Antibody Fv variants against an Agrobacterium RelE/ParE family toxin

Target, a type II toxin-antitoxin system RelE/ParE family toxin from Agrobacterium: MKLRKPFWTTAAREDLFDDHIYIAVENPAAADRFVFDLEAKVRAFAERGLTGVRRDELGRGLRSFTYQKRIVVFQATEEELIVLRILHGHQDLSAIDFKQEEN

Starting Fv, with the heavy and light chains each numbered sequentially: VH: QVQLVQSGAEVKKPGASVKVSCKASGYNFTSSILHWVRQAPGQGLEWMGYIKPSKGITNYHQNFKDRVTMTRDTSISTAYMELSRLRSDDTAVYYCARLNVLSTNNENSVPWGQGTTVTVSS VL: DIVMSQSPSSLSASVGDRVTITCKSSQSLSWYFVLENRLAWYQQKPGKSPKLLIYWASVRQSGVPDRFSGSGSGTDFTLTISSLQPEDFATYYCQQMGLMTTFGQGTKLEIK

In silico complex, binder last:
Amino acid sequence: MKLRKPFWTTAAREDLFDDHIYIAVENPAAADRFVFDLEAKVRAFAERGLTGVRRDELGRGLRSFTYQKRIVVFQATEEELIVLRILHGHQDLSAIDFKQEEN
Amino acid sequence: QVQLVQSGAEVKKPGASVKVSCKASGYNFTSSILHWVRQAPGQGLEWMGYIKPSKGITNYHQNFKDRVTMTRDTSISTAYMELSRLRSDDTAVYYCARLNVLSTNNENSVPWGQGTTVTVSS
Amino acid sequence: DIVMSQSPSSLSASVGDRVTITCKSSQSLSWYFVLENRLAWYQQKPGKSPKLLIYWASVRQSGVPDRFSGSGSGTDFTLTISSLQPEDFATYYCQQMGLMTTFGQGTKLEIK
């Protein structure tokens, strides 16, 4: 099993920042737990070589997993798990620009 | 594209109230926090508070919390800021802004409204 | 409240000059590995809304010229304009990007 390193795109870090702020309005401790747990889950996905759900309809080779009503959209290379976006589960995904890494 | 369009200039007397509107378009109004910031003539930016439109949850800066009310109407994607018991030092430009939403693909990723001038004069 | 202190309050410079503006926060703005320094820089011209230049201390917003750069971490931050252009004469603000956000008092950059 080949270990991957997680890489968070600027857009994914923006999504995570915005999610943290949005949760913190109601519960600062829950916002902190959300960030910590999501980072840990992404790391576990990368280190275990997990593949998630295919999302080729969003872009060639894209994959996802869900976490706490979010869809984490990612791309896996041989060395990296690249987190592209963290989106709400009912959001219109077809309208979103996923800036992918070049093959 | 994301836009925040504010209501027009207001002239008020001391002791009155003012209610400024901010109509959002180009995004899901309930998906992000909306902030209110003011700027007195020749002065810096002063944060007043925010509203979370989905639940109407607000938080106000200490300096305003007994005079400001922030509300929204999600059916028309509009936020409101009302400031009561106006005094001359409340003369300022009032802005709404999405200060917490970022994007690498949007030139207006942190959009501000055009500002609303409120003049308080006797 | 996190207090944001800018320096200088104003400065005069000529087209082509290199300018440095500093911002100091009363608390560290560093947080979690993926949520970097929560510091932004804005430019504001008279009669206009503020415009985001830099976020997370060093990430340039799309469409912002590369002569603008940000640096620093923790409590000490710097905005640098490497070669001033006529359109850069404006007031600049730093912002801590937290939920209860605050702004520096501003730095007015004037033509000499």
């Amino acid at each position: 099993m080949k270990l991957r390193k997680p890489f968070w795109t600027t857009a994914a870090r923006e999504d995570l920042f915005d999610d943290h702020i949005y949760i913190a309005v109601e519960n600062p401790a829950a916002a902190d737990r959300f960030v910590f747990d999501l980072e840990a889950k992404v790391r576990a996905f990368a280190e275990r070589g997990l593949t998630g759900v295919r999302r080729d309809e969003l872009g060639r080779g894209l994959r996802s997993f869900t976490y706490q009503k979010r869809i984490v959209v990612f791309q896996a290379t041989e060395e990296e798990l690249i987190v592209l976006r963290i989106l709400h589960g009912h959001q219109d995904l077809s309208a979103i620009d996923f800036k992918q890494e070049e093959n | 594209q994301v836009q925040l369009v504010q209501s027009g200039a207001e002239v008020k007397k001391p002791g009155a109230s003012v209610k400024v509107s901010c109509k959002a378009s180009g995004y899901n109004f309930t998906s992000s926090i909306l902030h209110w910031v003011r700027q007195a003539p020749g002065q810096g930016l002063e944060w007043m508070g925010y509203i979370k439109p989905s639940k109407g949850i607000t938080n106000y800066h200490q300096n305003f919390k007994d005079r400001v009310t922030m509300t929204r109407d999600t059916s028309i994607s509009t936020a409101y800021m009302e400031l009561s018991r106006l005094r001359s030092d409340d003369t300022a430009v009032y802005y709404c802004a999405r200060l917490n939403v970022l994007s690498t693909n949007n030139e207006n990723s942190v959009p501000w409204g055009q500002g609303t001038t409120v003049t308080v004069s006797s | 409240d996190i207090v944001m202190s800018q320096s200088p309050s104003s400065l005069s410079a000529s087209v082509g000059d290199r300018v440095t503006i500093t911002c100091k926060s009363s608390q560290s703005l560093s947080w979690y590995f993926v949520l970097e320094n929560r510091l932004a820089w804005y430019q504001q011209k008279p009669g206009k809304s503020p415009k985001l230049l830099i976020y997370w201390a060093s990430v340039r917003q799309s469409g912002v010229p590369d002569r603008f750069s940000g640096s620093g971490s923790g409590t000490d931050f710097t905005l640098t304009i490497s070669s001033l252009q006529p359109e850069d004469f404006a007031t600049y603000y730093c912002q801590q990007m937290g939920l209860m956000t605050t702004f520096g008092q501003g730095t007015k950059l004037e033509i000499k």

All structures and changes in binding were predictions from a computational model that assessed modelled interfaces, and none was measured.

(1) Light Y32F+V34Q+G98I+L99M ranked far lower than its parent, the starting Fv. In the parent, light Tyr32 hydrogen-bonded to target Asp32, light Val34 lay against target Trp8 and Leu16, and light Leu99 covered target Ile21, Ala24 and Val25, while light Gly98 grazed target Ile21. The mutant could not be placed reliably on the target. Disturbed nonpolar packing was a plausible cause, but no single change could be blamed.

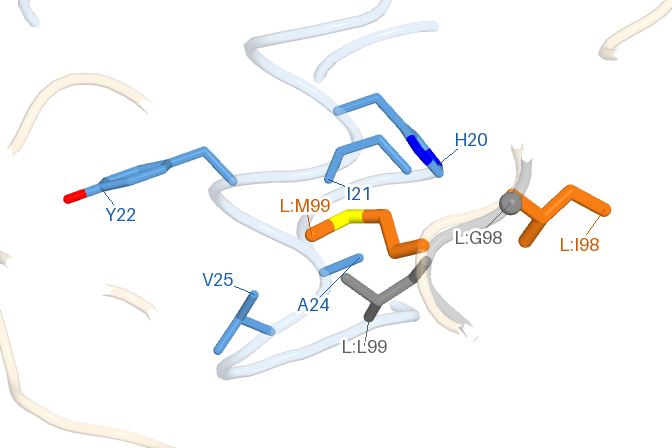
Light L99M and G98I, laid onto the parent's pose near target Ile21, Ala24 and Val25, with old side chains gray, new ones orange and target residues blue. Dashes in these pictures mark polar contacts in a single prediction; the text goes by what most predictions agree on, which may be fewer bonds.

(2) Heavy S31T+S32G with light V34I+W56S ranked lower and gave no dependable binding geometry. The heavy-chain serines had only brushed target Tyr22, whereas light Trp56 had rested against target Arg13, Glu14 and Phe17. Serine could hardly replace that broad ring, which may have mattered, although the change was not isolated.

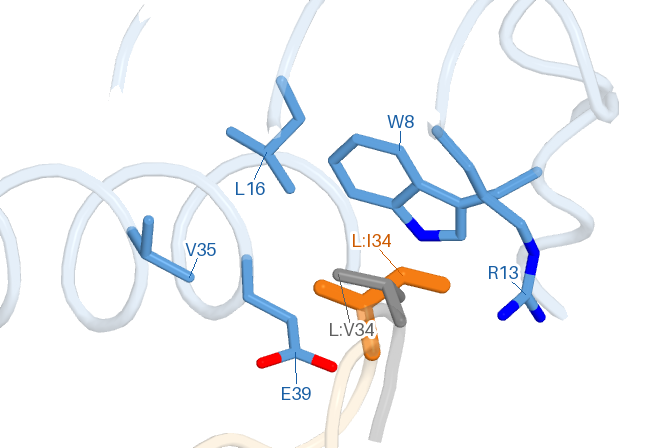
Light V34I among target Trp8, Arg13, Leu16, Val35 and Glu39.

(3) Light W31F ranked about level with the parent. Phenylalanine met target His20 as tryptophan had, suggesting that the larger ring was unnecessary. Nearby, light Val34 gained a backbone hydrogen bond to target Arg13, and light Tyr32 lost its packing against target Asp32.

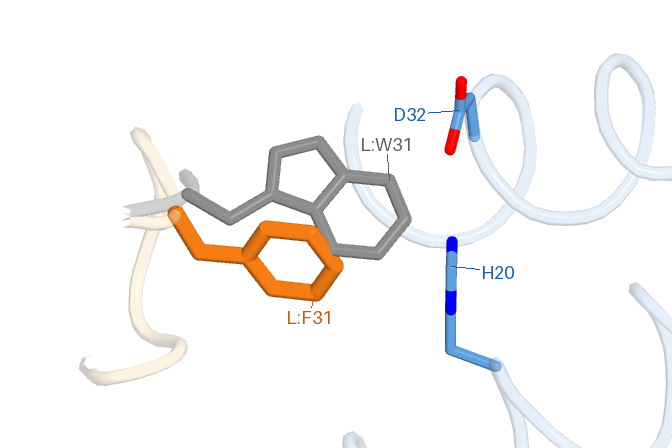
Light W31F beside target His20 and Asp32.

(4) Heavy S31T+S54G with light F33I+L35V left the rank essentially unchanged. Light Ile33 reached target Val35 and Phe36 as well as Glu39, and heavy Thr31 settled against target Tyr22. However, heavy Gly54 lacked the hydroxyl that had bonded to that tyrosine, and the shorter light Val35 no longer reached target Phe17. These gains and losses may have cancelled.

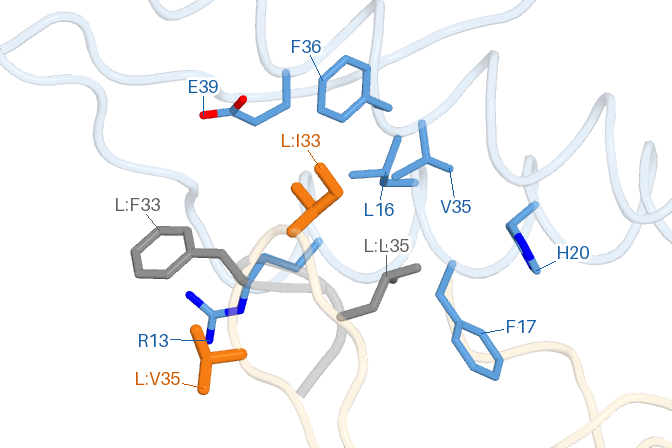
Light F33I and L35V with target Phe17, Val35, Phe36 and Glu39.

(5) The mutant carrying heavy S31V+K52H+T104K and light L35Y also ranked alongside the parent. Light Tyr35 kept the contact with target Phe17 and extended it to Leu16. Heavy His52 still touched target Val25 but lacked lysine's salt bridge to target Glu26, while heavy Lys104 gave up threonine's contact with target Thr10 and backbone hydrogen bond to target Glu14. Those interactions were perhaps minor, or offset by the added packing.

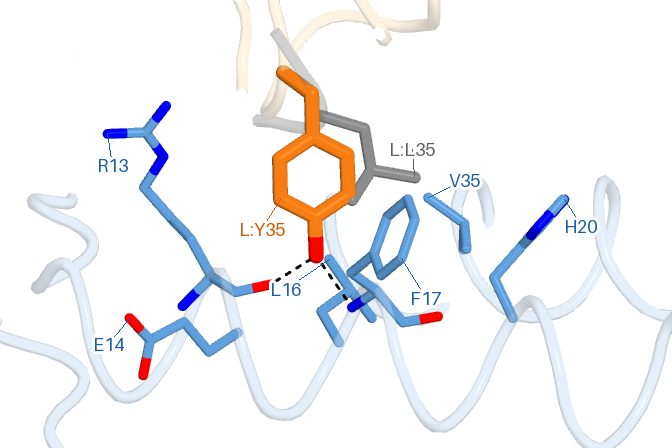
Light L35Y near target Leu16, Phe17 and His20.

(6) Light W31L made no appreciable difference to the rank. Leucine preserved the contact with target His20, so this CDR-L1 position did not appear to need an aromatic side chain at all. As in mutant 3, light Val34 gained a backbone hydrogen bond to target Arg13, though heavy-chain hydrogen bonds to target Asp18 and Tyr22 were lost.

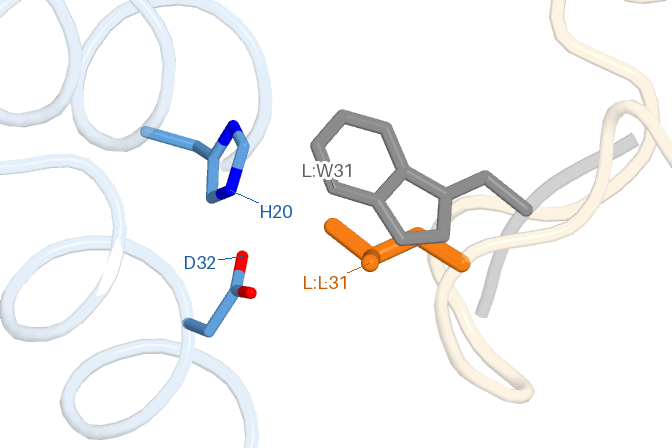
Light L31 in place of tryptophan (W31L), next to target His20 and Asp32.

(7) With light L99I alone, the Fv ranked lower. The parent's CDR-L3 leucine sat on a nonpolar helical patch formed by target Ile21, Ala24 and Val25, and the mutant's position on the target was uncertain. Isoleucine has the same size and similar hydrophobicity but branches nearer the backbone, so this patch probably selected for shape as well.

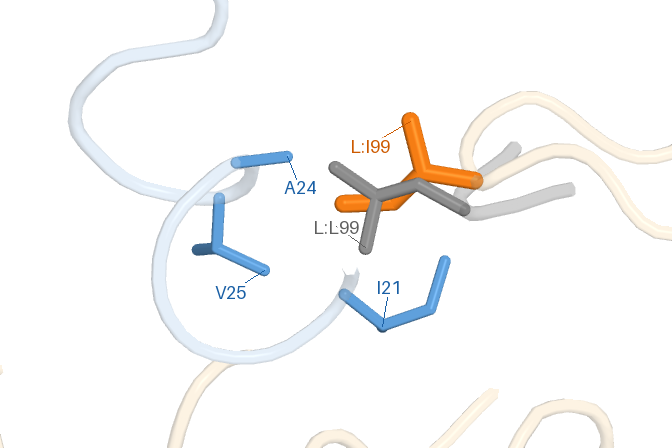
Light L99I with target Ile21, Ala24 and Val25.

(8) Heavy S32Y with light W31T+W56D+L99Y ranked far lower, and no trustworthy complex emerged. Light Asp56 replaced the ring that had covered target Arg13, Glu14 and Phe17, and could have repelled that glutamate. Light Tyr99 may have been too bulky for the site that leucine had filled. Both readings agreed with mutants 2 and 7, but the accompanying changes could also have contributed.

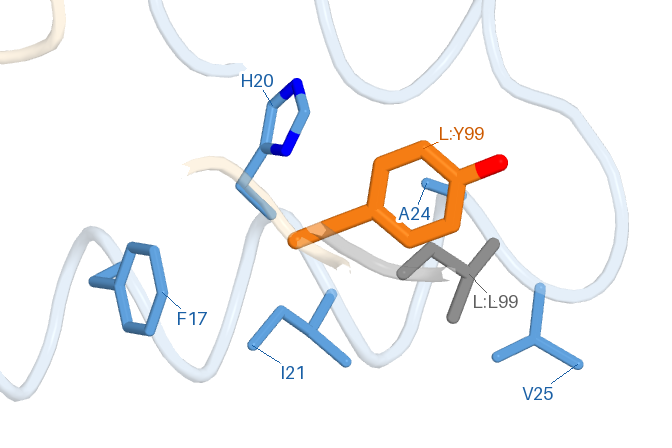
Light L99Y near target Phe17, His20, Ile21, Ala24 and Val25.

(9) The rank held steady with heavy N100V. This CDR-H3 residue exchanged its contact with target Ile21 for contacts with target Phe17 and Asp18, and light Trp31 also reached that phenylalanine. A nonpolar side chain here seemed to redistribute packing along the helix without improving predicted binding.

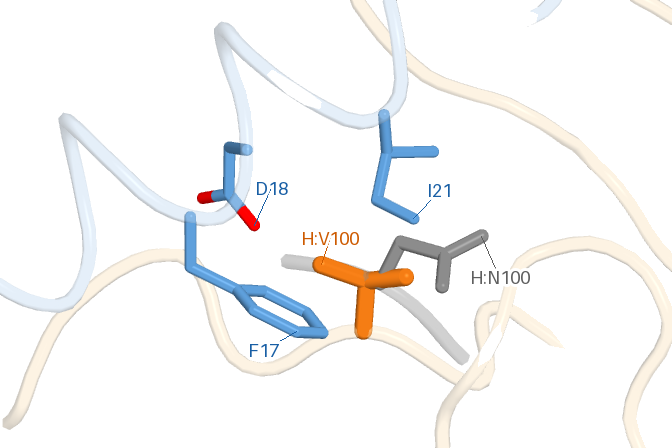
Heavy N100V beside target Phe17, Asp18 and Ile21.

(10) Heavy S31T+S54L+S103W+T104S ranked lower than the parent. Heavy Leu54 could not supply serine's hydrogen bond to target Tyr22, which heavy Thr31 merely skimmed. Heavy Trp103 found no stable partner, and both it and heavy Ser104 lost backbone hydrogen bonds to target Glu14. The salt bridge from heavy Lys52 to target Glu26 also disappeared. Similar losses had been tolerated in mutants 4 and 5, so the lack of compensating packing may have made the difference.

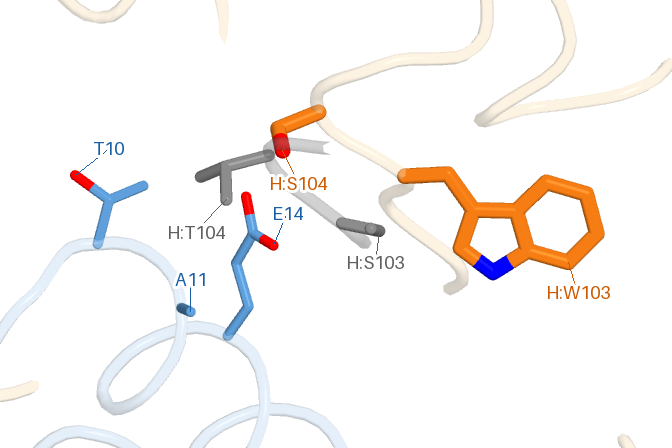
Heavy T104S and S103W with target Thr10, Ala11 and Glu14.

(11) On its own, heavy K52H ranked about the same as the parent. Histidine stayed against target Tyr22 and Val25 but formed neither lysine's salt bridge to target Glu26 nor its hydrogen bond to the target Tyr22 backbone. The charge at this CDR-H2 position therefore seemed dispensable, perhaps because heavy Lys55 also paired with that glutamate.

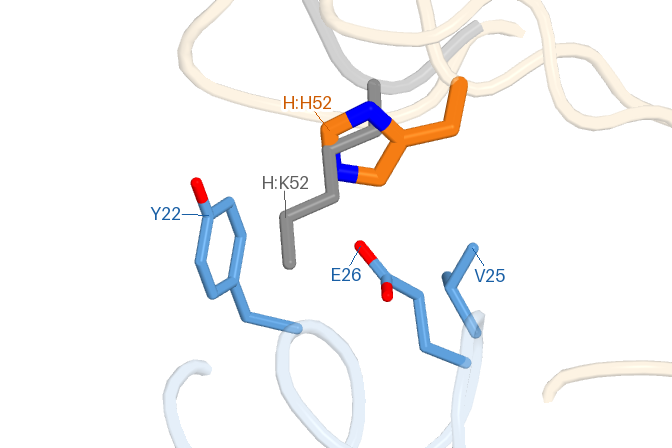
Heavy K52H next to target Tyr22, Val25 and Glu26.

(12) Heavy N100W ranked neither clearly higher nor lower. Tryptophan leaned on target Phe17 where asparagine had touched target Ile21, and the backbone hydrogen bond from heavy Ser103 moved from target Glu14 to Asp18. Together with mutant 9, this suggested that heavy position 100 accepted very different sizes with little preference.

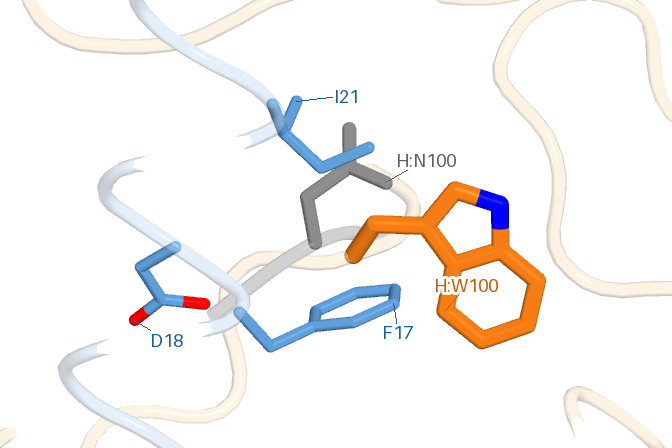
Heavy N100W with target Phe17, Asp18 and Ile21.

(13) Heavy V101R ranked higher, and this mutant became the parent. Valine had touched target Asp18 and made a backbone hydrogen bond to it, whereas arginine kept the packing and formed a salt bridge. A positive side chain probably suited this acidic stretch of the target helix, which also carried Glu14 and Asp15. Neighbouring contacts shifted, with heavy Ser103 and Thr104 losing their backbone hydrogen bonds to target Glu14 and the serine gaining one to target Asp18.

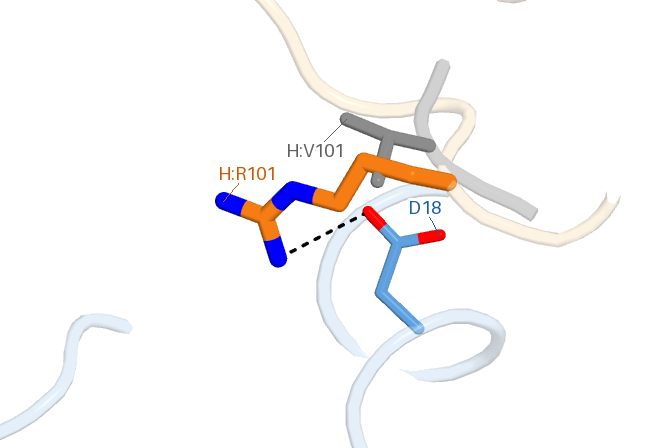
Heavy V101R beside target Asp18.

(14) Heavy S31F+R101E with light F33W+L35I ranked lower than the new parent. Heavy Glu101 put a negative charge close to target Asp18 in place of the salt bridge. Elsewhere, light Trp33 added contact with target Trp8, light Ile35 remained on target Leu16 and Phe17, and heavy Phe31 hardly met target Tyr22. The charge reversal was the likeliest cause given mutant 13, although it was not tested alone.

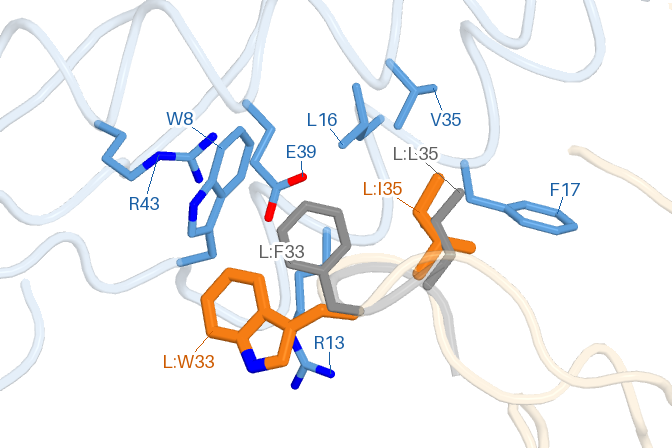
Light L35I and F33W among target Trp8, Leu16, Phe17 and Glu39.

(15) The combination of heavy K52R+N105M and light F33Q+V34S ranked far lower. Heavy Arg52 preserved lysine's interactions, and light Gln33 hydrogen-bonded to target Glu39. Light Ser34, however, lost valine's contacts with target Trp8, Leu16 and Glu39 and its backbone hydrogen bond to target Arg13. In CDR-H3, heavy Met105 made no lasting contact where asparagine had made faint ones, and heavy Arg101 lost its salt bridge to target Asp18. Loosening of both loops may have explained the fall, but the changes could not be separated.

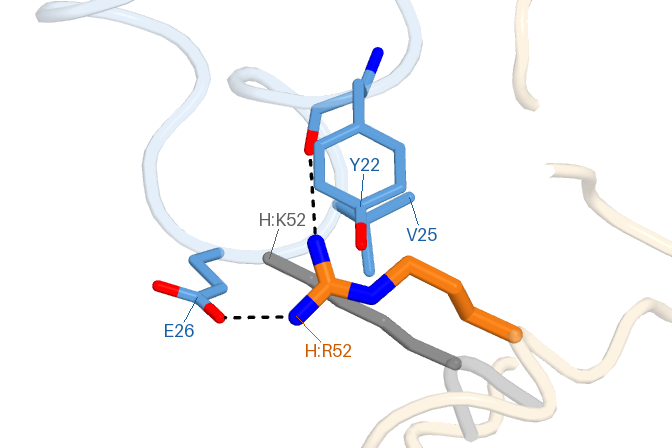
Heavy K52R near target Tyr22, Val25 and Glu26.

(16) Heavy V110R with light W31L+F33P+V34A ranked higher, and all four changes were carried forward. Heavy Arg110 formed a salt bridge to target Glu14 from a position that had made no consistent contact, and heavy Arg101 gained one to target Asp15, despite also approaching the like-charged target Arg85. Light Leu31 drew away from target His20, while light Pro33 stayed on target Glu39. Light Ala34 gave up target Leu16, kept valine's other contacts and added a backbone hydrogen bond to target Glu39. Better charge pairing, a better-seated CDR-L1 or both could have been responsible.

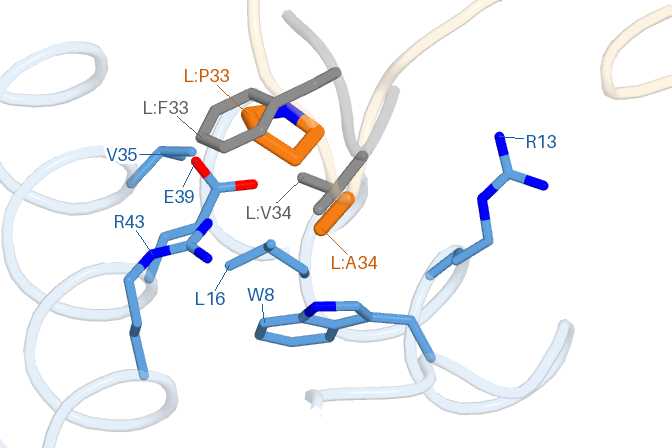
Light V34A and F33P with target Trp8, Arg13, Leu16 and Glu39.

(17) Light Y32S ranked higher again and supplied the next parent. Tyrosine had hydrogen-bonded to target Asp32 and lain across target Asp32, Val35 and Phe36. Serine retained the contact with target Phe36 and hydrogen-bonded to target Glu39 instead, while light Leu31 came to rest against target His20 and Phe36. The smaller side chain may have let the already altered loop sit closer to the target.

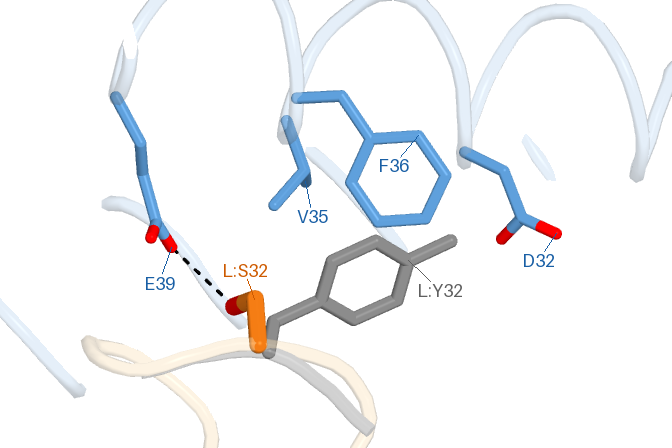
Light Y32S beside target Asp32, Val35, Phe36 and Glu39.

(18) Heavy I57N ranked on a par with the parent and was not retained. Asparagine traded isoleucine's packing against target Val25 and Glu26 for a hydrogen bond to that glutamate. Other polar contacts appeared, including a salt bridge from heavy Lys52 to target Glu26, and the contacts alone did not explain why these brought no advantage.

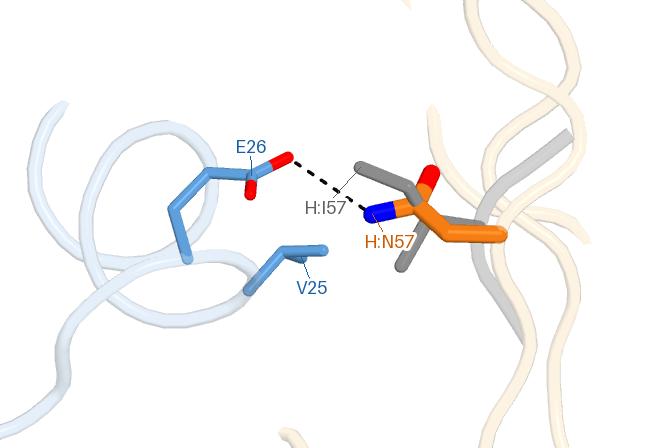
Heavy I57N next to target Val25 and Glu26.

The best design overall was mutant 17, which carried heavy V101R+V110R and light W31L+Y32S+F33P+V34A. It ranked far higher than the starting Fv, and its interface was predicted with confidence.

Its sequence was: VH: QVQLVQSGAEVKKPGASVKVSCKASGYNFTSSILHWVRQAPGQGLEWMGYIKPSKGITNYHQNFKDRVTMTRDTSISTAYMELSRLRSDDTAVYYCARLNRLSTNNENSRPWGQGTTVTVSS VL: DIVMSQSPSSLSASVGDRVTITCKSSQSLSLSPALENRLAWYQQKPGKSPKLLIYWASVRQSGVPDRFSGSGSGTDFTLTISSLQPEDFATYYCQQMGLMTTFGQGTKLEIK

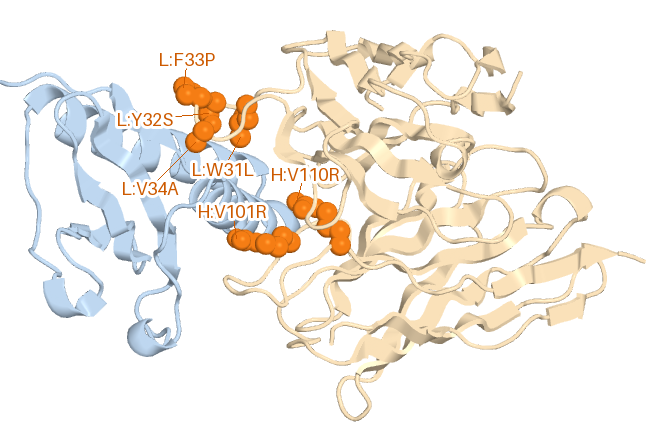
The whole final complex, with the target pale blue, the Fv pale orange and side chains that differ from the start as orange spheres.

Overall, the predictions favored positive charge in CDR-H3 opposite target Glu14, Asp15 and Asp18. Arginine at heavy 101 helped by itself, and arginine at heavy 110 belonged to a favorable combination. They also favored keeping nonpolar cover along the same helix, with light Trp56, Leu35 and Met97 on target Phe17, light Leu99 on target Ile21, Ala24 and Val25, and heavy Ile33 and Tyr50 around target Val25. In CDR-L1, they favored small residues near target Trp8, Phe36 and Glu39, namely serine at light 32 in a loop that already held light Leu31, Pro33 and Ala34. Heavy 52, 57 and 100 and light 31 tolerated the single changes tried, without gain.

The predictions argued against replacing light Leu99, even with isoleucine. On the weaker evidence of combined changes, they also disfavored an acidic residue at heavy 101, removal of the ring at light 56 and a polar side chain at light 34. Extra hydrogen bonds or bulk did not reliably improve predicted binding, which appeared to depend more on matching the target's local charge and shape.